# Minibinder substitutions against a MarR family regulator

The target is a DNA-binding transcriptional regulator of the MarR family.

Target sequence: MNDDLDPDEVASVLLGGLSVLVRRVRQVPIDGGLTMPERTALSHLDRSGPTTSSALAREVQITAQAMGATLGALRARGLVERRPDPNDGRRVVLTVTEAGLQALKNKRNARAELIARALTSGKFTPRELEQLAAAAPLLERLAQNI

Starting binder: SSSSPVSYEEYGEWFIAALSAYVDYDGDEDAALAYVRREARGYDDPDLRRRFLSFASAIVRLASQ

This is the structural model for those sequences.
């Protein structure tokens, strides 16, 4: 093709491709894994010991409402539990359960596995895989300049 | 070269970490960026730390557009 790619078209294509990946990754079920907010909350509880929902929200820098939703999901799966604060029985603290500790040890990443399966599915030639791999340092260079 | 090399596996991990942060924090750019900054502390090599932070933050910001 005679035309060099227009930088505005390249930017549009990159944003479009990223947008499709974001939508697809959002559809990937966690399937026994932990979302990033869930892993962060469990890790802080394991490291810091029992604490309140509001203290966790402050520590991980999200809203109390978002932390409440995260802790609700973890409680529903039995990964954390509520207990009265031993120093103030009217306060409720959250503690990690044995199941929560086991979930933290699990390093599986369903999204990484999905992408790896797609790349090894036979839908990509070796040249196309090389092109995708070569794009990574170019994306890093782009990131350094924006 | 004085800069630390980054393997294709490391770039893949960086990309997935950034994308997952954006998705898991429900598109909250500031929360996803805070997560990326916390993950960067796990790198002992200051060159890799800076490069991860720059790369993953850029991916989060682009996904927010």
């Amino acid at each position: 093709m005679n035309d060099d790619l227009d930088p505005d078209e390249v930017a549009s294509v990159l944003l479009g491709g990223l947008s499709v990946l974001v939508r697809r990754v959002r559809q990937v079920p966690i399937d026994g894994g932990l979302t990033m907010p869930e892993r962060t909350a469990l890790s802080h509880l394991d490291r810091s010991g029992p604490t309140t929902s509001s203290a966790l929200a402050r520590e991980v820098q999200i809203t109390a409402q978002a932390m409440g939703a995260t802790l609700g999901a973890l409680r529903a799966r039995g990964l954390v539990e509520r207990r009265p604060d031993p120093n103030d029985g009217r306060r409720v603290v959250l503690t990690v359960t044995e199941a929560g500790l086991q979930a933290l040890k699990n390093k599986r990443n369903a999204r990484a596995e999905l992408i790896a399966r797609a790349l090894t599915s036979g839908k990509f030639t070796p040249r196309e895989l090389e092109q995708l791999a070569a794009a990574a340092p170019l994306l890093e260079r782009l990131a350094q300049n924006i | 070269s004085s800069s630390s090399p980054v393997s294709y596996e490391e770039y893949g991990e960086w990309f997935i970490a950034a994308l997952s942060a954006y998705v898991d924090y429900d598109g909250d750019e500031d929360a996803a960026l805070a997560y990326v900054r916390r993950e960067a502390r796990g790198y002992d090599d200051p060159d890799l730390r800076r490069r991860f932070l720059s790369f993953a933050s850029a991916i989060v910001r682009l996904a927010s557009q």

All structures and outcomes here are computed predictions, untested by experiment.

## The binder's termini and helices 2 and 3

Trial 1 combines S4R, in a loop with no stable target contact, and A63M, where the helix 3 alanine touches target L18. The predicted binding verdict is favorable, and both substitutions carry forward. M63 reaches target V22 as well as L18, while R4 stays unengaged. Binder Y25 gains contacts, including a hydrogen bond to target T40, and binder L19 and D24 lose some. Methionine plausibly covers the hydrophobic patch better, though neither substitution is tested alone.

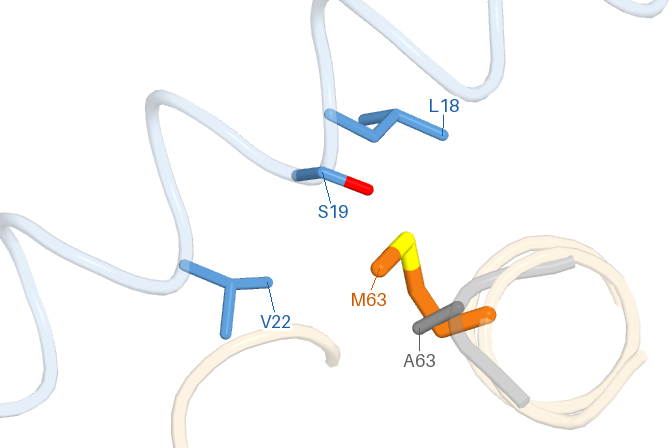
A63M beside target L18, S19 and V22, with the old side chain gray, the new one orange and target residues blue. Here and below, any dashes link polar atoms that lie close in one sampled model; some don't hold up in repeat predictions, and the text doesn't count them.

Trial 2 makes Y35H in helix 2, where the tyrosine rests against target M36. Relative to the best design so far, the predicted interaction is much weaker. The variant has no reliable placement; a smaller, more polar ring may suit methionine poorly.

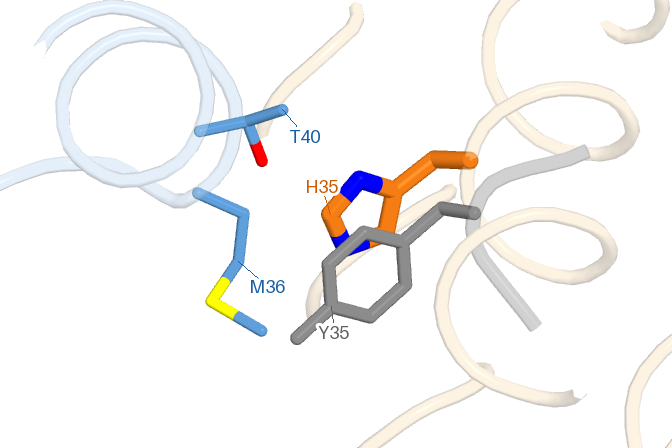
Y35H with target M36 and T40.

Trial 3 makes Q65E at the binder's last residue, which at this stage has no lasting target contact. Predicted engagement wanes, and the binding mode becomes uncertain. The contacts do not explain the decline.

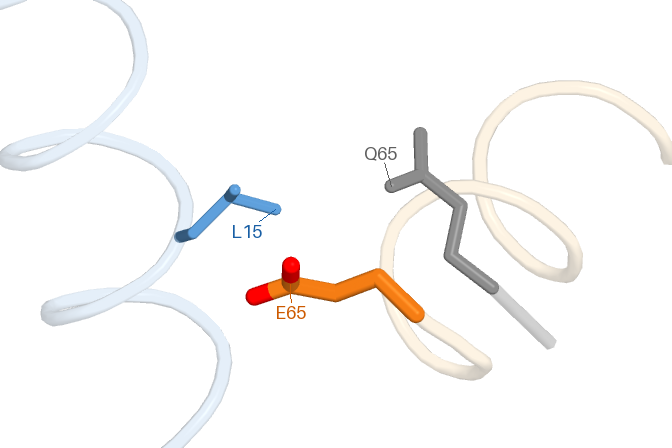
Q65E with target L15.

Trial 4 makes A58Y, where the helix 3 alanine lies against target A143 and I146. The variant is predicted to perform far worse than the best design so far. It cannot be placed reliably, probably because a ring overfills this close approach.

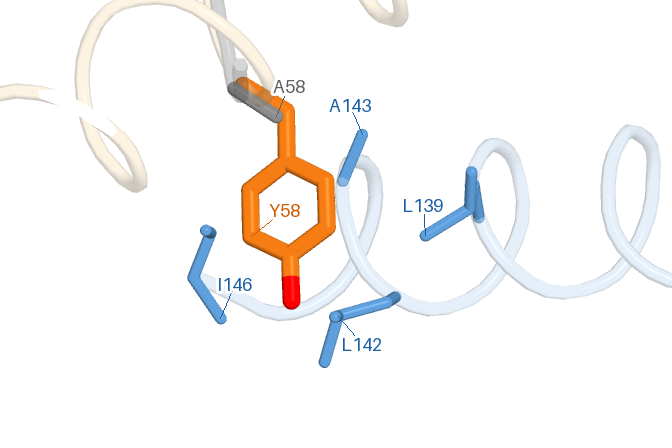
A58Y laid onto the earlier pose, with target L139, L142, A143 and I146.

## The tyrosines of helix 1

Trial 5 makes Y11S. The tyrosine covers target A136, P137 and E140 and hydrogen-bonds to E140. The predicted verdict is strongly unfavorable, with no dependable arrangement. Serine keeps a hydroxyl but likely lacks the reach and surface to do either job.

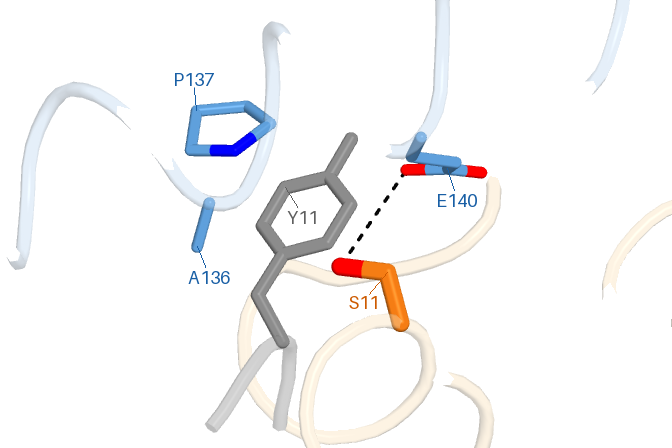
Y11S with target A136, P137 and E140.

Trial 6 pairs Y8Q, at a tyrosine touching target A133, with A31K, at a helix 2 alanine grazing target Q61 and I62. The modelled interaction is much weaker than that of the best design so far, and its geometry is unresolved. Lost ring contact or crowding by lysine could be responsible.

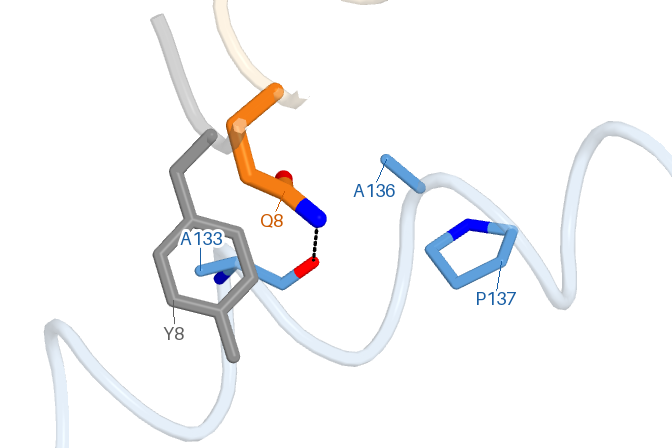
Y8Q with target A133, A136 and P137.

Trial 7 combines D24L, Y25L and R51K. Binder D24 touches target T35 and M36, hydrogen-bonds to the M36 backbone and forms a salt bridge with R111. Binder Y25 contacts target M36, P37, V60 and I62 and hydrogen-bonds to T40, while binder R51 pairs with target E140. Predicted engagement falls sharply, leaving no trustworthy pose. Leucines cannot reproduce the polar side-chain bonds, a plausible cause that these combined substitutions cannot confirm.

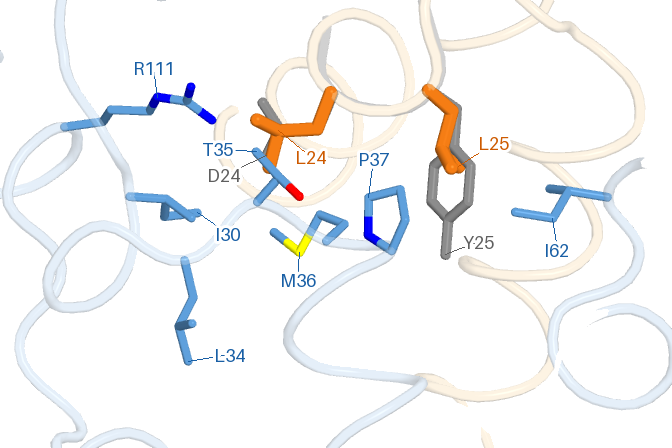
D24L and Y25L laid onto the earlier pose, with target T35, M36, P37, I62 and R111.

Trial 8 combines Y25F and R51G, at the same partners of target T40 and E140, with S54M, where serine brushes target A143 and Q144. Computed performance is far below the best design so far, and placement is uncertain. The missing hydroxyl, the missing charge or a glycine loosening helix 3 could each contribute.

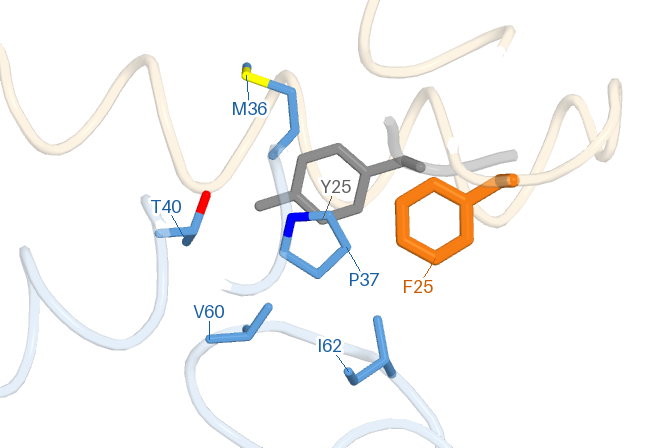
Y25F with target M36, P37, T40, V60 and I62.

## Around target R111 and E140

Trial 9 makes I16L, where the isoleucine sits against target A112 and I115. The predicted verdict is unfavorable, and no clear binding mode emerges. The side chains are isomers, so branching shape probably matters here beyond hydrophobicity.

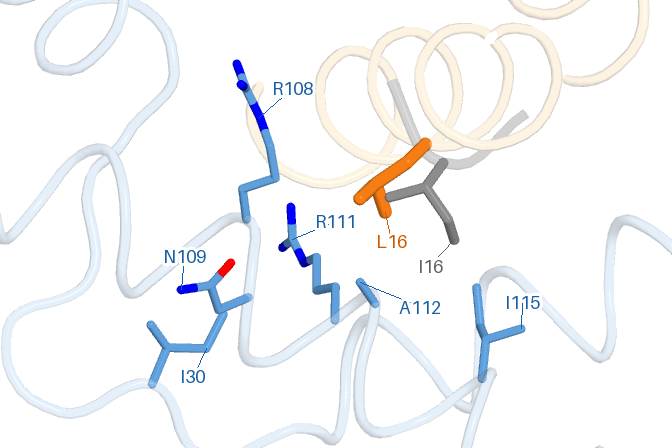
I16L with target R108, R111, A112 and I115.

Trial 10 combines D24H, A34R and Y35D. Binder D24 is the partner of target R111, A34 touches target Q61, and Y35 touches target M36. The expected interaction is much weaker than for the best design so far, with no settled pose. Losing both a salt bridge and a ring may explain this, though the effects are inseparable.

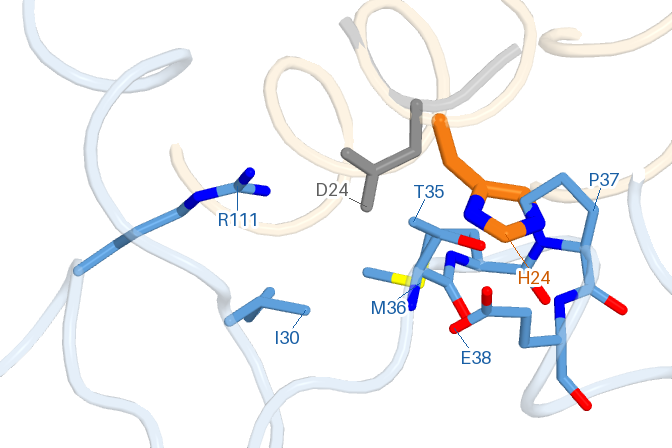
D24H laid onto the earlier pose, with target T35, M36, P37 and R111.

Trial 11 combines S20N, Y22H and V23L in helix 1. The serine hydrogen-bonds to target R111, the tyrosine touches target V22, and the valine touches target R26. Predicted engagement intensifies greatly, and all three carry forward.

The binder shifts on the target. N20 keeps the R111 bond and adds contact with R108, L23 reaches target V25, R26 and R111, and H22 only skims target V22 and R26. Binder D24 trades its T35 contact and M36 backbone bond for a salt bridge with target R108. Binder Y25 bonds to the target S43 backbone, binder Y8 gains target A134, and binder I16 loses target I115. The longer residues at 20 and 23 may fit the arginine stems better, but the credit belongs to the set.

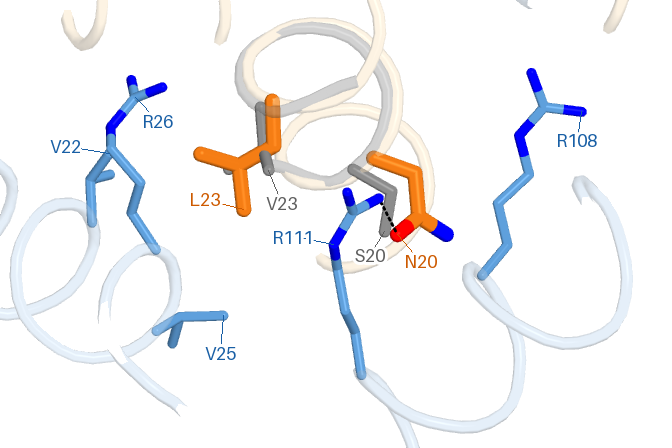
V23L and S20N, with the old binder laid onto the new pose, beside target V25, R26, R108 and R111.

Trial 12 pairs S54A, at the serine bordering target A143 and Q144, with F55S, at the ring lying on target L139 and E140. The variant is predicted to fare far worse than the best design so far and lacks a reliable pose. Removing the ring is the likelier cause, though it is not isolated.

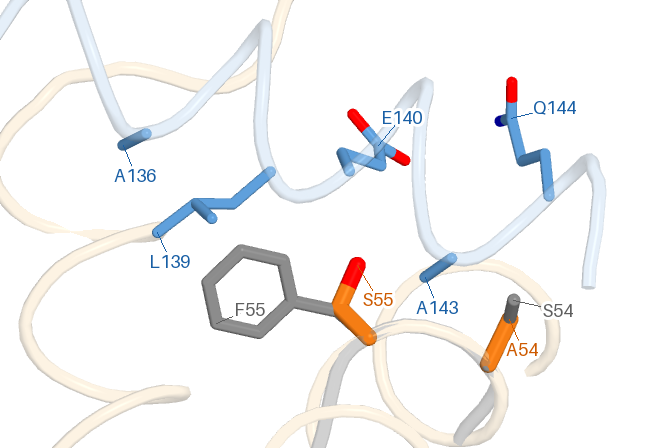
F55S and S54A laid onto the earlier pose, with target L139, E140, A143 and Q144.

Trial 13 combines F15L, I16A and N20D. The phenylalanine contacts target L18 and L21, the isoleucine A112, and the asparagine R108 and R111. The predicted verdict is strongly unfavorable, with the complex poorly defined. Aspartate might suit the arginines, but shrinking both hydrophobic residues could outweigh any benefit.

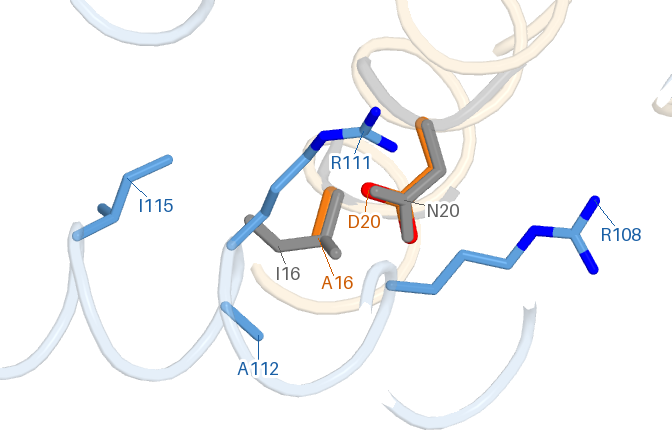
N20D and I16A laid onto the earlier pose, with target R108, R111, A112 and I115.

## Charged positions and the interface rim

Trial 14 makes Y8R, where the tyrosine now spans target A133, A134 and P137. The predicted interaction is about as strong as that of the best design so far, which retains Y8. R8 keeps the A133 contact and forms a salt bridge with target E130, while binder D24 gains one with target R39. Charge pairing apparently offsets the lost ring, so this position need not be aromatic.

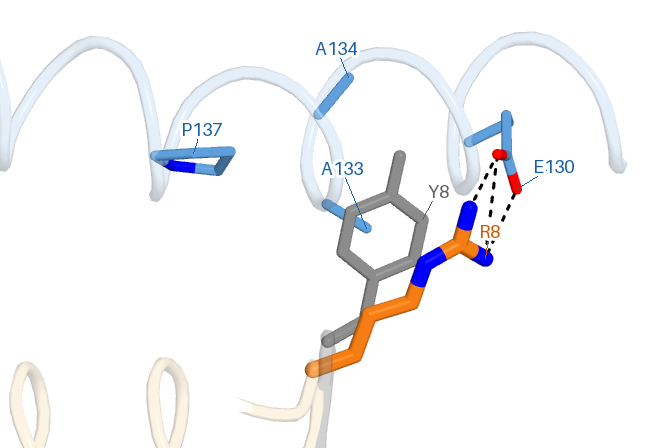
Y8R with target E130, A133, A134 and P137.

Trial 15 pairs Y11M, at the tyrosine bonded to target E140, with R38Y, at an arginine that pairs with target D46 but lies near the like-charged R108. Modelled engagement drops steeply, and the pose is indeterminate. Any relief from repulsion may be outweighed by losing the hydrogen bond and salt bridge.

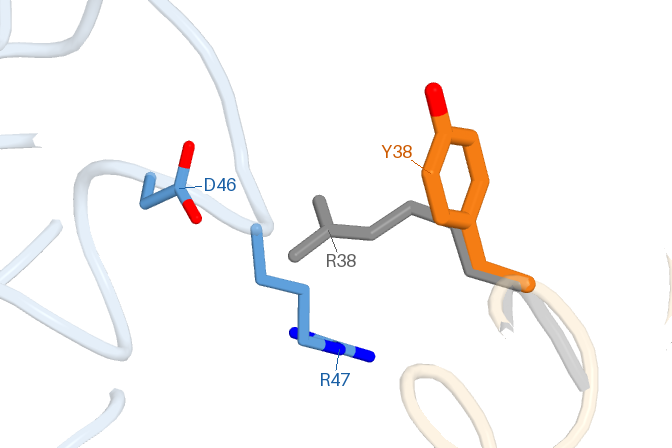
R38Y laid onto the earlier pose, with target D46 and R47.

Trial 16 pairs D24Y with D26R. Binder D24 forms salt bridges with target R108 and R111 and a backbone hydrogen bond to S43; the loop residue D26 lightly touches target R26 and T40. Predicted performance is far worse than the best design so far, without a credible placement. Removing acids and adding arginine probably conflicts with this positive surface.

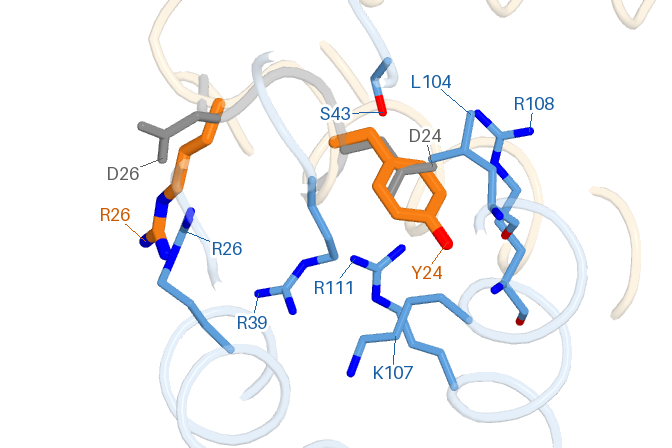
D24Y and D26R laid onto the earlier pose, with target R26, S43, R108 and R111.

Trial 17 combines L23Q, A34R and L62Q. Binder L23 contacts target V25, R26 and R111, A34 grazes target R47, and L62 meets target L15 and L18. The predicted verdict is strongly unfavorable, and the arrangement is uncertain. Glutamines may suit the nonpolar contacts poorly, and R34 could repel target R47.

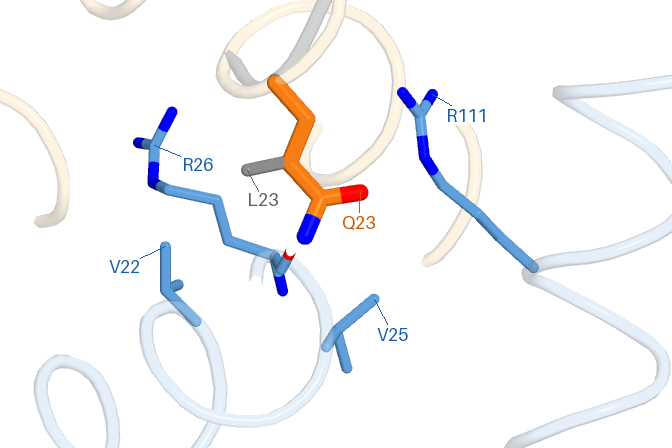
L23Q laid onto the earlier pose, with target V22, V25, R26 and R111.

Trial 18 makes E13K at a helix 1 position with no persistent target contact. Relative to the best design so far, the predicted interaction is stronger, and the substitution is kept. K13 makes no stable contact either, so contacts do not explain the gain; overall charge or helix stability might.

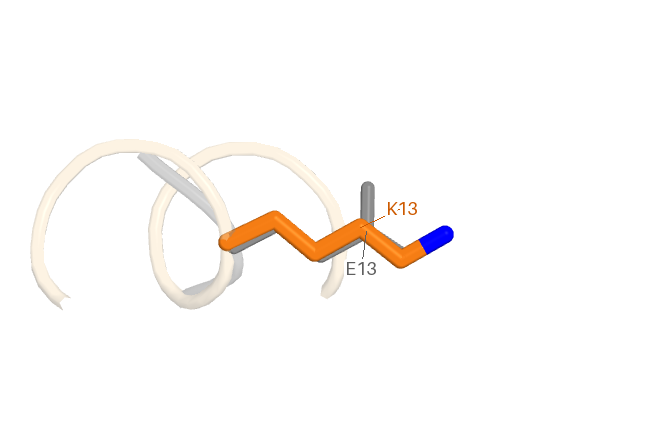
E13K, with no target residue close enough to be drawn.

Trial 19 combines L23Y, at the leucine against target V25, R26 and R111, with L62F and Q65F, where both residues now touch target L15. Predicted engagement weakens greatly, with no convincing pose. The added rings may be too bulky, though none is tested alone.

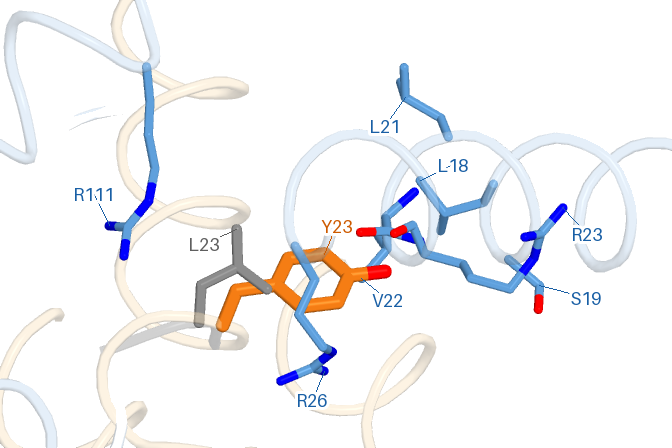
L23Y laid onto the earlier pose, with target V22, R26 and R111.

## The whole interface

The best design comes from trial 18 and carries S4R, E13K, S20N, Y22H, V23L and A63M. It is predicted to bind far better than the start, with a confidently modelled interface.

Final binder: SSSRPVSYEEYGKWFIAALNAHLDYDGDEDAALAYVRREARGYDDPDLRRRFLSFASAIVRLMSQ

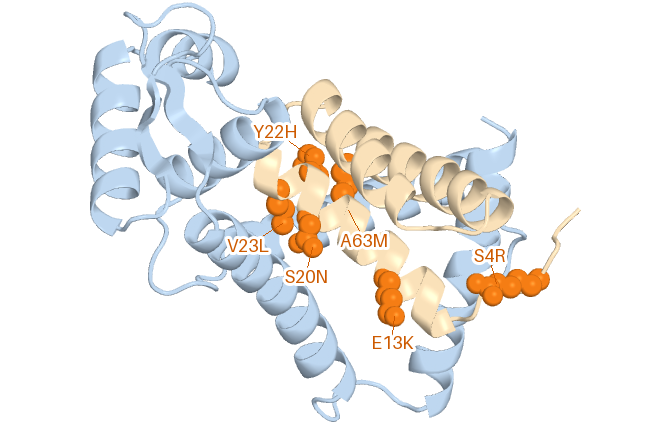
The final complex, with the target pale blue, the binder pale orange and side chains that differ from the start as orange spheres.

The predictions favor hydrophobic binder residues F15, L19, L23, L62 and M63 over target L15, L18, L21, V22 and V25, and isoleucine at 16 against target A112. Along the target's last helix, they favor Y11 and R51 bonding to E140, F55 against L139, and a small residue at 58 facing A143. Binder position 8 accepts tyrosine or arginine.

On the arginine-rich face, the favored design sets N20 and D24 against target R108 and R111, and H22 and D26 against target R26. Binder Y25 meets target S43, H44 and R47, Y35 lies on target R108, and R38 pairs with target D46.

Single substitutions argue against serine at 11, leucine at 16, histidine at 35, tyrosine at 58 and glutamate at 65, all tested before the pose shifted. Combined substitutions argue more tentatively against removing the acid at 24, adding positive charge near the target's arginines, or replacing the interface leucines with polar or bulkier side chains.